The target is a type II toxin-antitoxin system VapC family toxin from bacteria, possibly a single domain of it.

Target sequence: MDIVIDTSAVLAVLLNEASRNSILSNSKGMDLIAPISIDAEIGNAISSMFKRNRLVFDEALKVLSQYHLIPIRKTSLDLKESISLSKELNIYAYDAYMLYCCIKYNSPLLSLDTTLLNHAKNKGIKTIEV

Starting binder: MSLRDSIAEAFADADSEEAREFYEALVAELDAPEPDLEEIFAEYLSKSPSSPGYQILKRLWWDVIDYVIERRRQ

This is the structural model for those sequences.
Amino acid sequence: MDIVIDTSAVLAVLLNEASRNSILSNSKGMDLIAPISIDAEIGNAISSMFKRNRLVFDEALKVLSQYHLIPIRKTSLDLKESISLSKELNIYAYDAYMLYCCIKYNSPLLSLDTTLLNHAKNKGIKTIEV
Amino acid sequence: MSLRDSIAEAFADADSEEAREFYEALVAELDAPEPDLEEIFAEYLSKSPSSPGYQILKRLWWDVIDYVIERRRQ
Repeated sequence: MDIVIDTSAVLAVLLNEASRNSILSNSKGMDLIAPISIDAEIGNAISSMFKRNRLVFDEALKVLSQYHLIPIRKTSLDLKESISLSKELNIYAYDAYMLYCCIKYNSPLLSLDTTLLNHAKNKGIKTIEV
Repeated sequence: MSLRDSIAEAFADADSEEAREFYEALVAELDAPEPDLEEIFAEYLSKSPSSPGYQILKRLWWDVIDYVIERRRQ
């Protein structure tokens, strides 16, 4: 079964946050997918962490190395469909890429982002909350 | 459960040459003074999702991430 995993859930795993074990129980052994834009989101999140002094740079590079251990199949972006969804829901394009991926592959969203989860529910996308 | 126990379990039903090569590479790297599992994982993550190596990664990656985080020195 395919599960769309977003940036918030991936970071919770990598940074050993409280939701980590719940994400594991919902994702281990599953086919994890995400739009290719997740790589850019991970990069932005890591840079934000050392810019805000939440991590020293060497630790940030280790987080990136560990990200590469997660078997996530990256899907191409469908810009027209995603931008239409962005307009419909009044959301940023990066969130629309995630939600459209769920629609296209008929797959539930695994996320810690309550705003994104609410948009998913409004579109009839199944959600996995942790 | 130790990482070696998780590896044994993940490979328990694997009988392909690809799975044996992956197992041997992984065990050998874990014996190294500073294991570098990213390079080994990259090879099998590049394969088809239906491949034996990719299917094993789906069952194992959490335990490997836990191991890497635990061994991190600072």

All structures here are computed, as is every judgment that binding rises, falls or holds steady.

The first mutant is W61Q/R72H, both in the binder's fourth helix. W61 lies against target L32, I70 and P71, and R72 against target K62. The short version: no change in binding is predicted, so the starting design remains the baseline, the best so far. Q61 hydrogen bonds to the target backbone at S27, G29 and M30, and H72 to target K62 and Q66. These polar contacts may offset the missing tryptophan and some lost contacts with target S65 and H68.

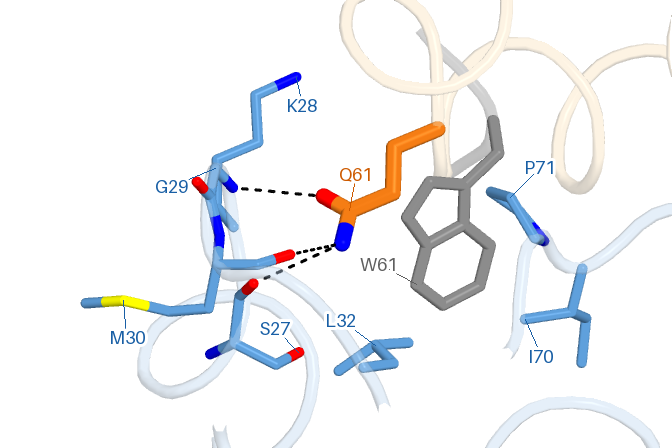
W61Q beside target S27, G29, M30, L32, I70 and P71, with the old side chain gray, the new one orange and target residues blue. Throughout, dashed lines are the polar contacts of just the one model drawn; only those that persist from model to model count as bonds in the text.

L37A shortens a third-helix leucine that only grazes target L69. If it were made, binding would probably be severely compromised. The mutant has no reliable bound structure. So faint a contact does not explain this, though the leucine may support the binder's own fold.

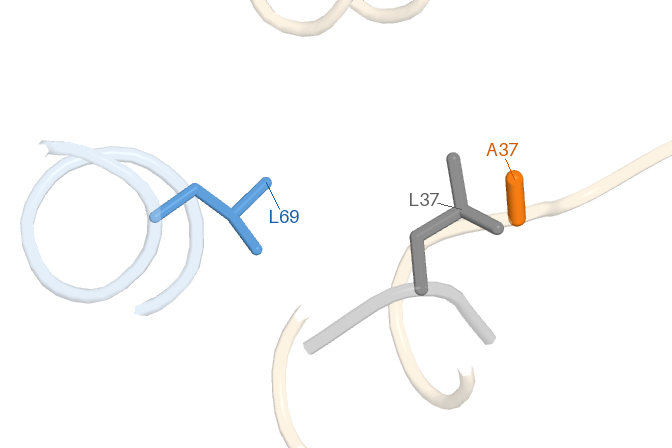
L37A with target L69.

F41Y/R59E/I65S spans the third and fourth helices. F41 rests on target L69, R59 brushes target K28, and I65 covers target L69 and I70. Against the baseline, the mutant likely loses heavily on binding, and its placement is uncertain. Two of the edits bring hydroxyls to a nonpolar patch, which could be costly, but their effects cannot be separated.

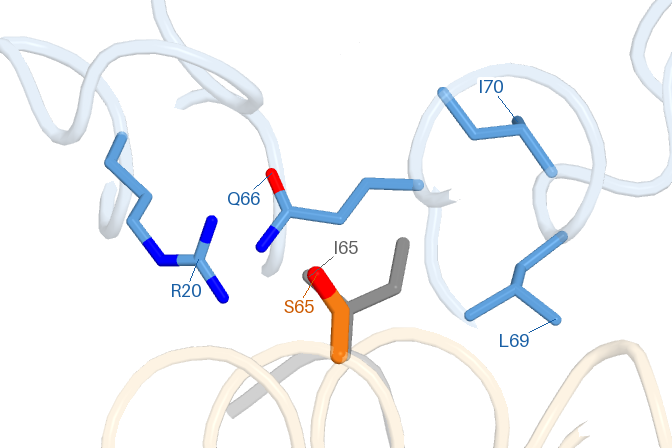
I65S with target R20, Q66, L69 and I70.

L45I/W61I changes two residues that meet at target P71, with W61 also reaching target L32 and I70. Computed binding places the pair far below the baseline, without a dependable pose. Isoleucine branches close to the backbone and may fit poorly at either site. At 61 it offers neither tryptophan's broad face nor glutamine's hydrogen bonds.

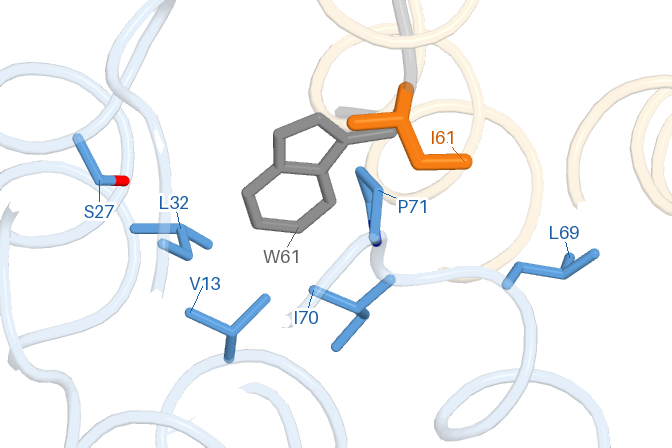
W61I with target S27, L32, I70 and P71.

Q55H/W61Y pairs the same tryptophan with a fourth-helix glutamine at the edge of target D31. As far as binding goes, it is predicted to be very detrimental. No clear binding mode emerges. An aromatic ring alone may not be enough at 61, although Q55H could also be responsible.

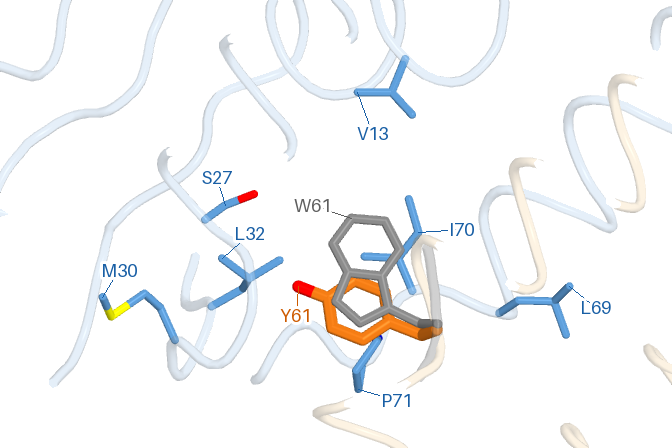
W61Y with target S27, M30, L32, I70 and P71.

Y54W/I65P edits the fourth helix, where Y54 sits on target P71 and I65 on target L69 and I70. The short version: much worse binding is expected. The model cannot place this mutant with confidence. Proline lacks the backbone NH that a helix uses, and may distort this stretch just where it meets the target.

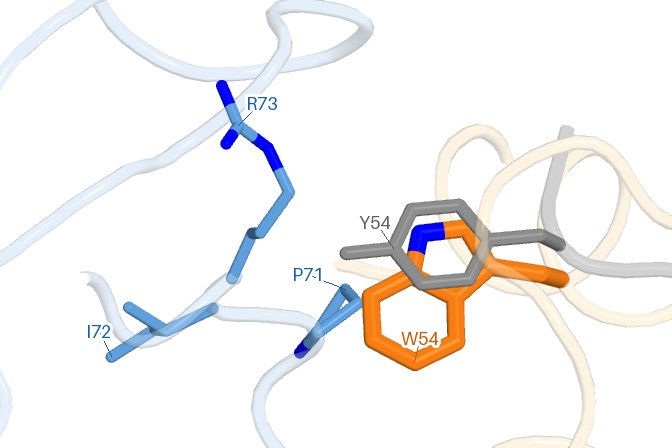
Y54W with target P71, I72 and R73.

Y54W/I65L edits the same two residues, the tyrosine on target P71 and the isoleucine on target L69 and I70. With these edits, binding would probably improve, and the mutant becomes the baseline. W54 spreads across target P71, I72 and R73, L65 turns toward target L14 and Q66, and binder P49 now meets target R73. The larger ring and the helix-friendly leucine may both help. Since the previous mutant also carries Y54W, its loss points to the proline.

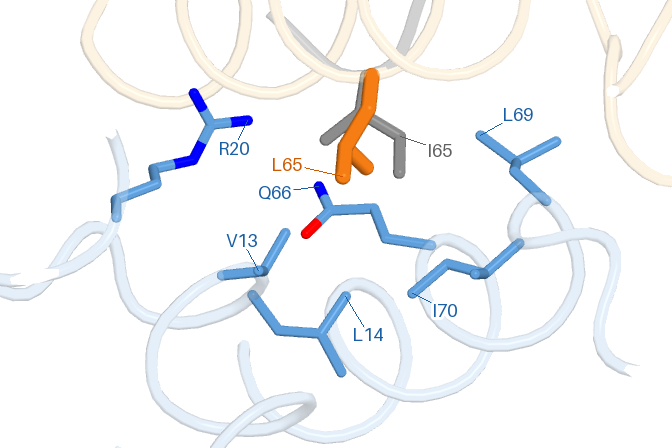
I65L with target L14, Q66, L69 and I70.

E38G removes a third-helix side chain that lies along target S65 and H68 and hydrogen bonds to both. Against the baseline, it likely loses on binding. G38 keeps only a glancing contact with target L69. The missing hydrogen bonds are a plausible cause in this setting, and glycine may also loosen the helix.

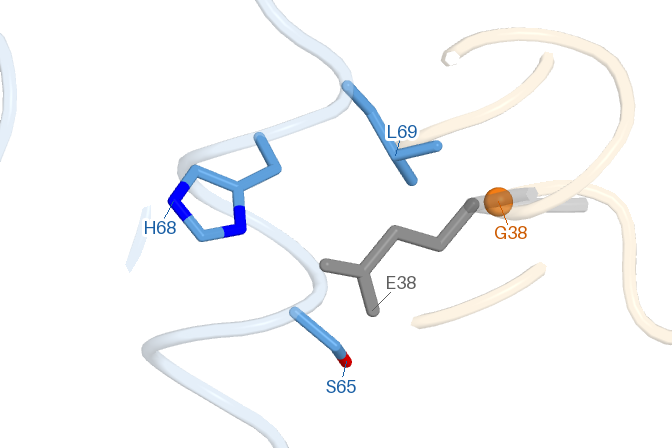
E38G with target S65, H68 and L69.

In P49E/W54F/I69N, the loop residue P49 touches target R73, W54 covers target P71 to R73, and I69 skims target V13, L14, R20 and Q66. The prediction puts this mutant far below the baseline, with no trustworthy pose. A smaller ring, a looser loop and a polar residue near hydrophobic ones could each contribute.

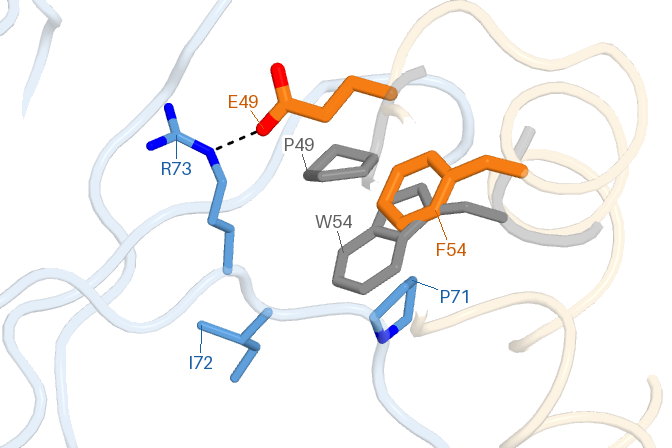
W54F and P49E with target P71, I72 and R73.

W62I replaces a fourth-helix tryptophan that contacts target V13, R20, I23 and L24 and hydrogen bonds to target S27. For binding, the edit is expected to be beneficial, and it joins the baseline. I62 sits against target L24 and K28, while binder W61 trades target L32 for L24. A compact hydrophobic side chain may let its neighbor settle better, despite the lost hydrogen bond.

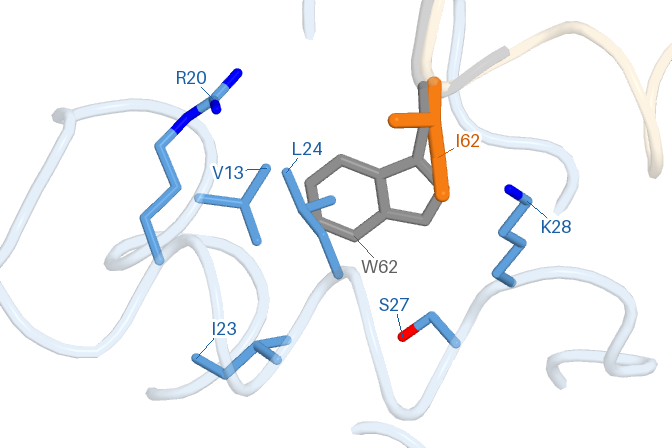
W62I with target V13, R20, I23, L24, S27 and K28.

F41Y/L45F/W61M alters a hydrophobic cluster: F41 on target L69, L45 on target P71, and W61 on target L24, I70 and P71. The short version: predicted binding is far weaker. The bound arrangement is unresolved. Extra bulk at 41 and 45 with a slimmer residue at 61 may spoil the fit, though no single edit can be blamed.

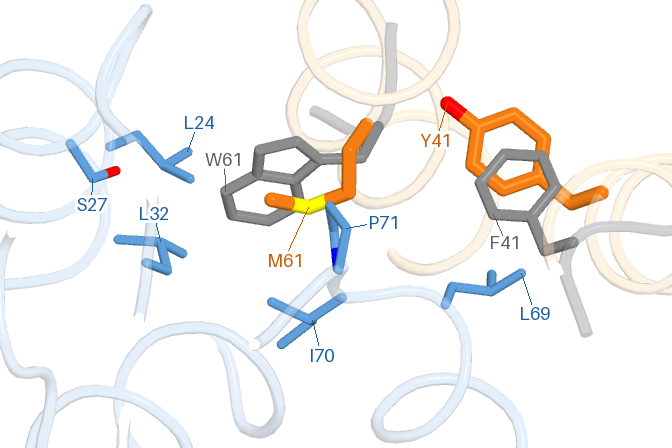
W61M and F41Y with target L24, L69, I70 and P71.

D15T/L37F/D63P lies mostly away from the target. Neither D15, in a loop, nor D63, in the fourth helix, holds a lasting contact, and L37 just reaches target L69. If these edits were made, binding would probably be improved, so all three are carried forward. F37 still only grazes target L69, and T15 and P63 make no stable contact, leaving the gain unexplained. Together with L37A, the result hints that 37 needs bulk.

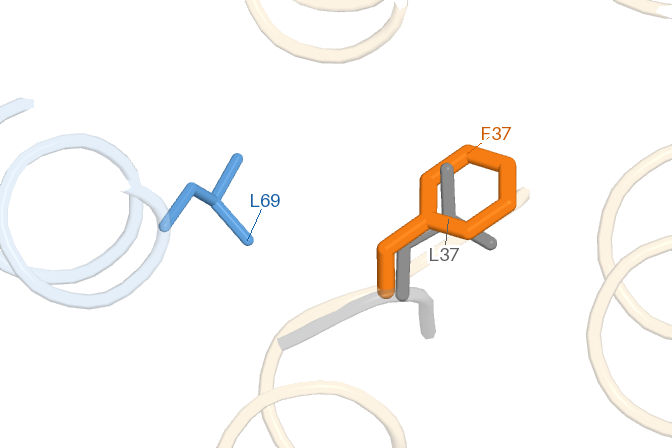
L37F with target L69.

W61N/I62S changes adjacent residues, W61 against target L24, S27, I70 and P71, and I62 against target L24 and K28. Compared with the baseline, it likely loses by a wide margin on binding, and no convincing complex forms in the model. Two small polar residues probably leave target L24 poorly covered. The earlier glutamine at 61 is longer than asparagine and has a tryptophan beside it.

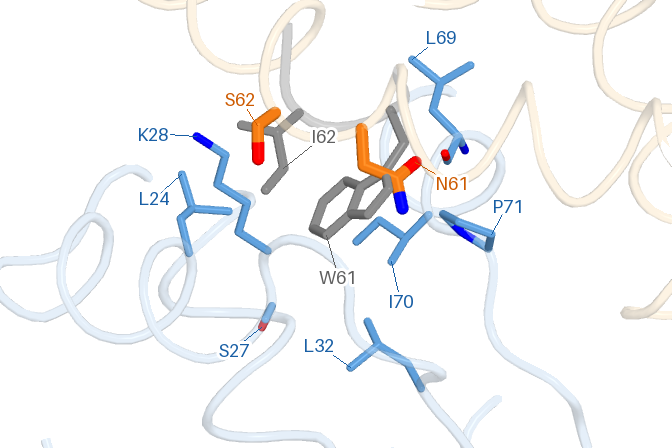
W61N and I62S, laid onto the earlier design's pose, with target L24, S27, K28, I70 and P71.

V68S/R73D sits near the binder's C-terminus, where V68 leans on target Q66 and R73 brushes target N16. Computed binding places it above the baseline, and both edits are kept. S68 hydrogen bonds to target Q66 through side chain and backbone, while D73 stays marginal. Binder I69 gains contact with target L14, and binder R72 bonds to the backbone of that leucine. A hydroxyl plausibly suits the glutamine's amide better than valine does, but the charge reversal may also matter.

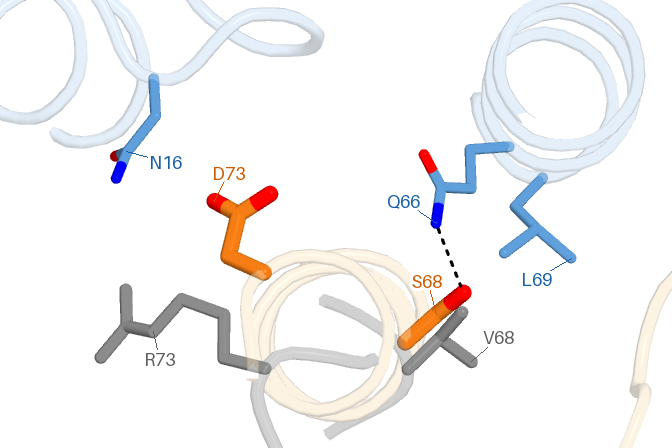
V68S and R73D with target N16, Q66 and L69.

In E38P/F41P/R72Q, E38 bonds to target S65 and H68, and F41 rests on target L69. R72 lies across target K62 and V63 and bonds to target Q66 and the L14 backbone. As far as binding goes, the combination is predicted to be highly detrimental. P38 scarcely reaches target H68, P41 has no lasting contact, and Q72 keeps only the bond to target Q66. Binder P49 and W54 also lose target R73. Two prolines in the third helix may shift the whole interface.

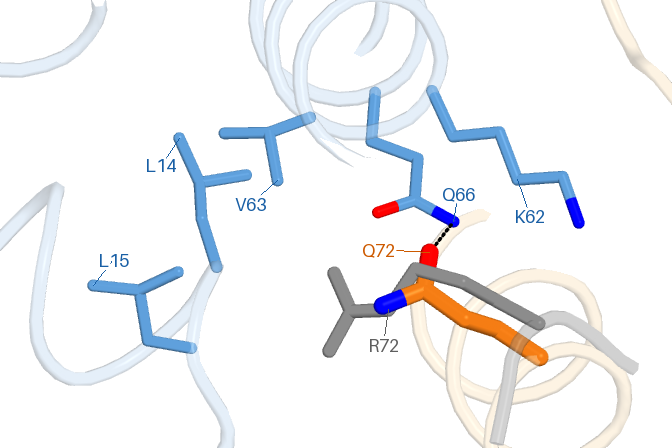
R72Q with target L14, K62, V63 and Q66.

L65F/S68R/R72Y changes three residues around target Q66. L65 also touches target L14 and I70, S68 bonds to the glutamine, and R72 extends to target L14, K62 and V63. The short version: worse binding is predicted. F65 adds target V13 and R68 bonds to target S65 and Q66, but Y72 loses the arginine's hydrogen bonds, and binder I69 leaves target L14. The bulkier set may crowd this site despite its new contacts.

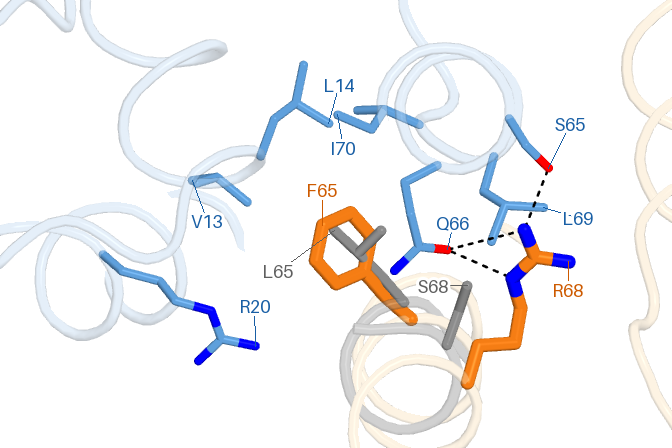
L65F and S68R with target V13, L14, S65, Q66, L69 and I70.

L57P replaces a fourth-helix leucine on the fringe of target P71. If it were made, binding would probably be about the same, and it is not adopted. P57 has no persistent target contact, while binder K58 picks up target P71. Proline may be tolerated here because the position is peripheral and early in the helix.

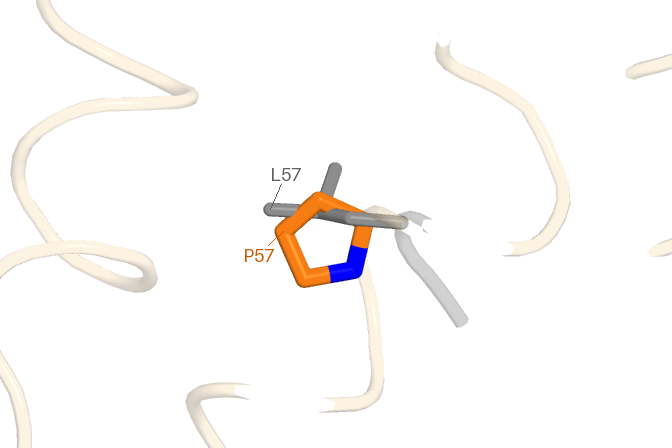
L57P, with no target residue close enough to be drawn.

F22L/E38G/L60I combines two residues without regular target contact, in the second and fourth helices, with the glutamate that bonds to target S65 and H68. Against the baseline, it likely ties on binding, and the baseline stands. G38 makes a backbone hydrogen bond to target S65, binder A42 meets target H68, and binder V64 and L65 meet target L69. A closer approach may compensate for the glutamate, so the cost of E38G appears to depend on the rest of the binder.

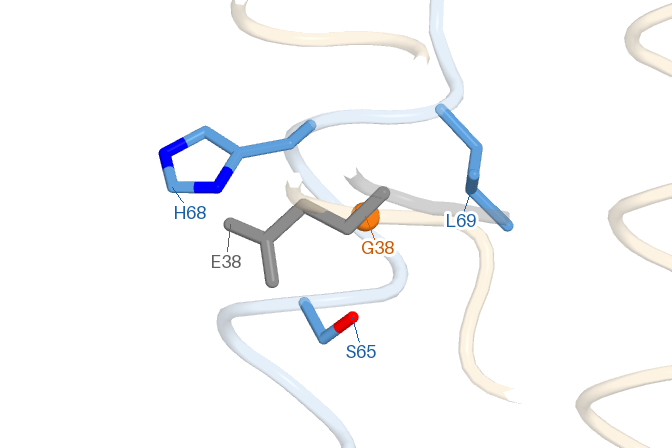
E38G with target S65, H68 and L69.

The best design overall carries D15T/L37F/Y54W/W62I/D63P/I65L/V68S/R73D. It is predicted to bind far better than the starting design, with a confidently modelled interface.

Final binder: MSLRDSIAEAFADATSEEAREFYEALVAELDAPEPDFEEIFAEYLSKSPSSPGWQILKRLWIPVLDYSIERRDQ

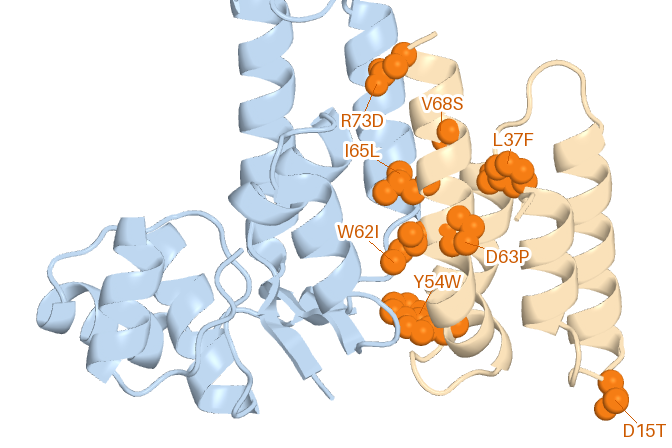
The whole final complex, with the target pale blue, the binder pale orange and side chains that differ from the start as orange spheres.

The predictions favor a hydrophobic core built from the binder's third and fourth helices. Binder F41 and L45 cover target L69 and P71, W54 spans target P71 to R73, and W61 bridges target L24, I70 and P71. Glutamine is the only replacement at 61 seen in a mutant that holds level. Medium aliphatic side chains suit the rest: isoleucine at 62 against target L24, and leucine at 65 and isoleucine at 69 against target L14.

Around that core, the models favor polar partners. Binder S68 and R72 bond to target Q66, with R72 also reaching the target L14 backbone, and binder E38 bonds to target S65 and H68. Binder K58 and D66 form salt bridges with target D31 and R20 respectively, though neither is tested by an edit.

The clearest things to avoid, as predicted, are alanine at binder position 37 and proline at 65. Mutants with small polar residues at 61 and 62 or at 65, tyrosine at 41, prolines at 38 and 41, or aromatics at both 65 and 72 also fare poorly, but each carries several edits, so those warnings are less certain.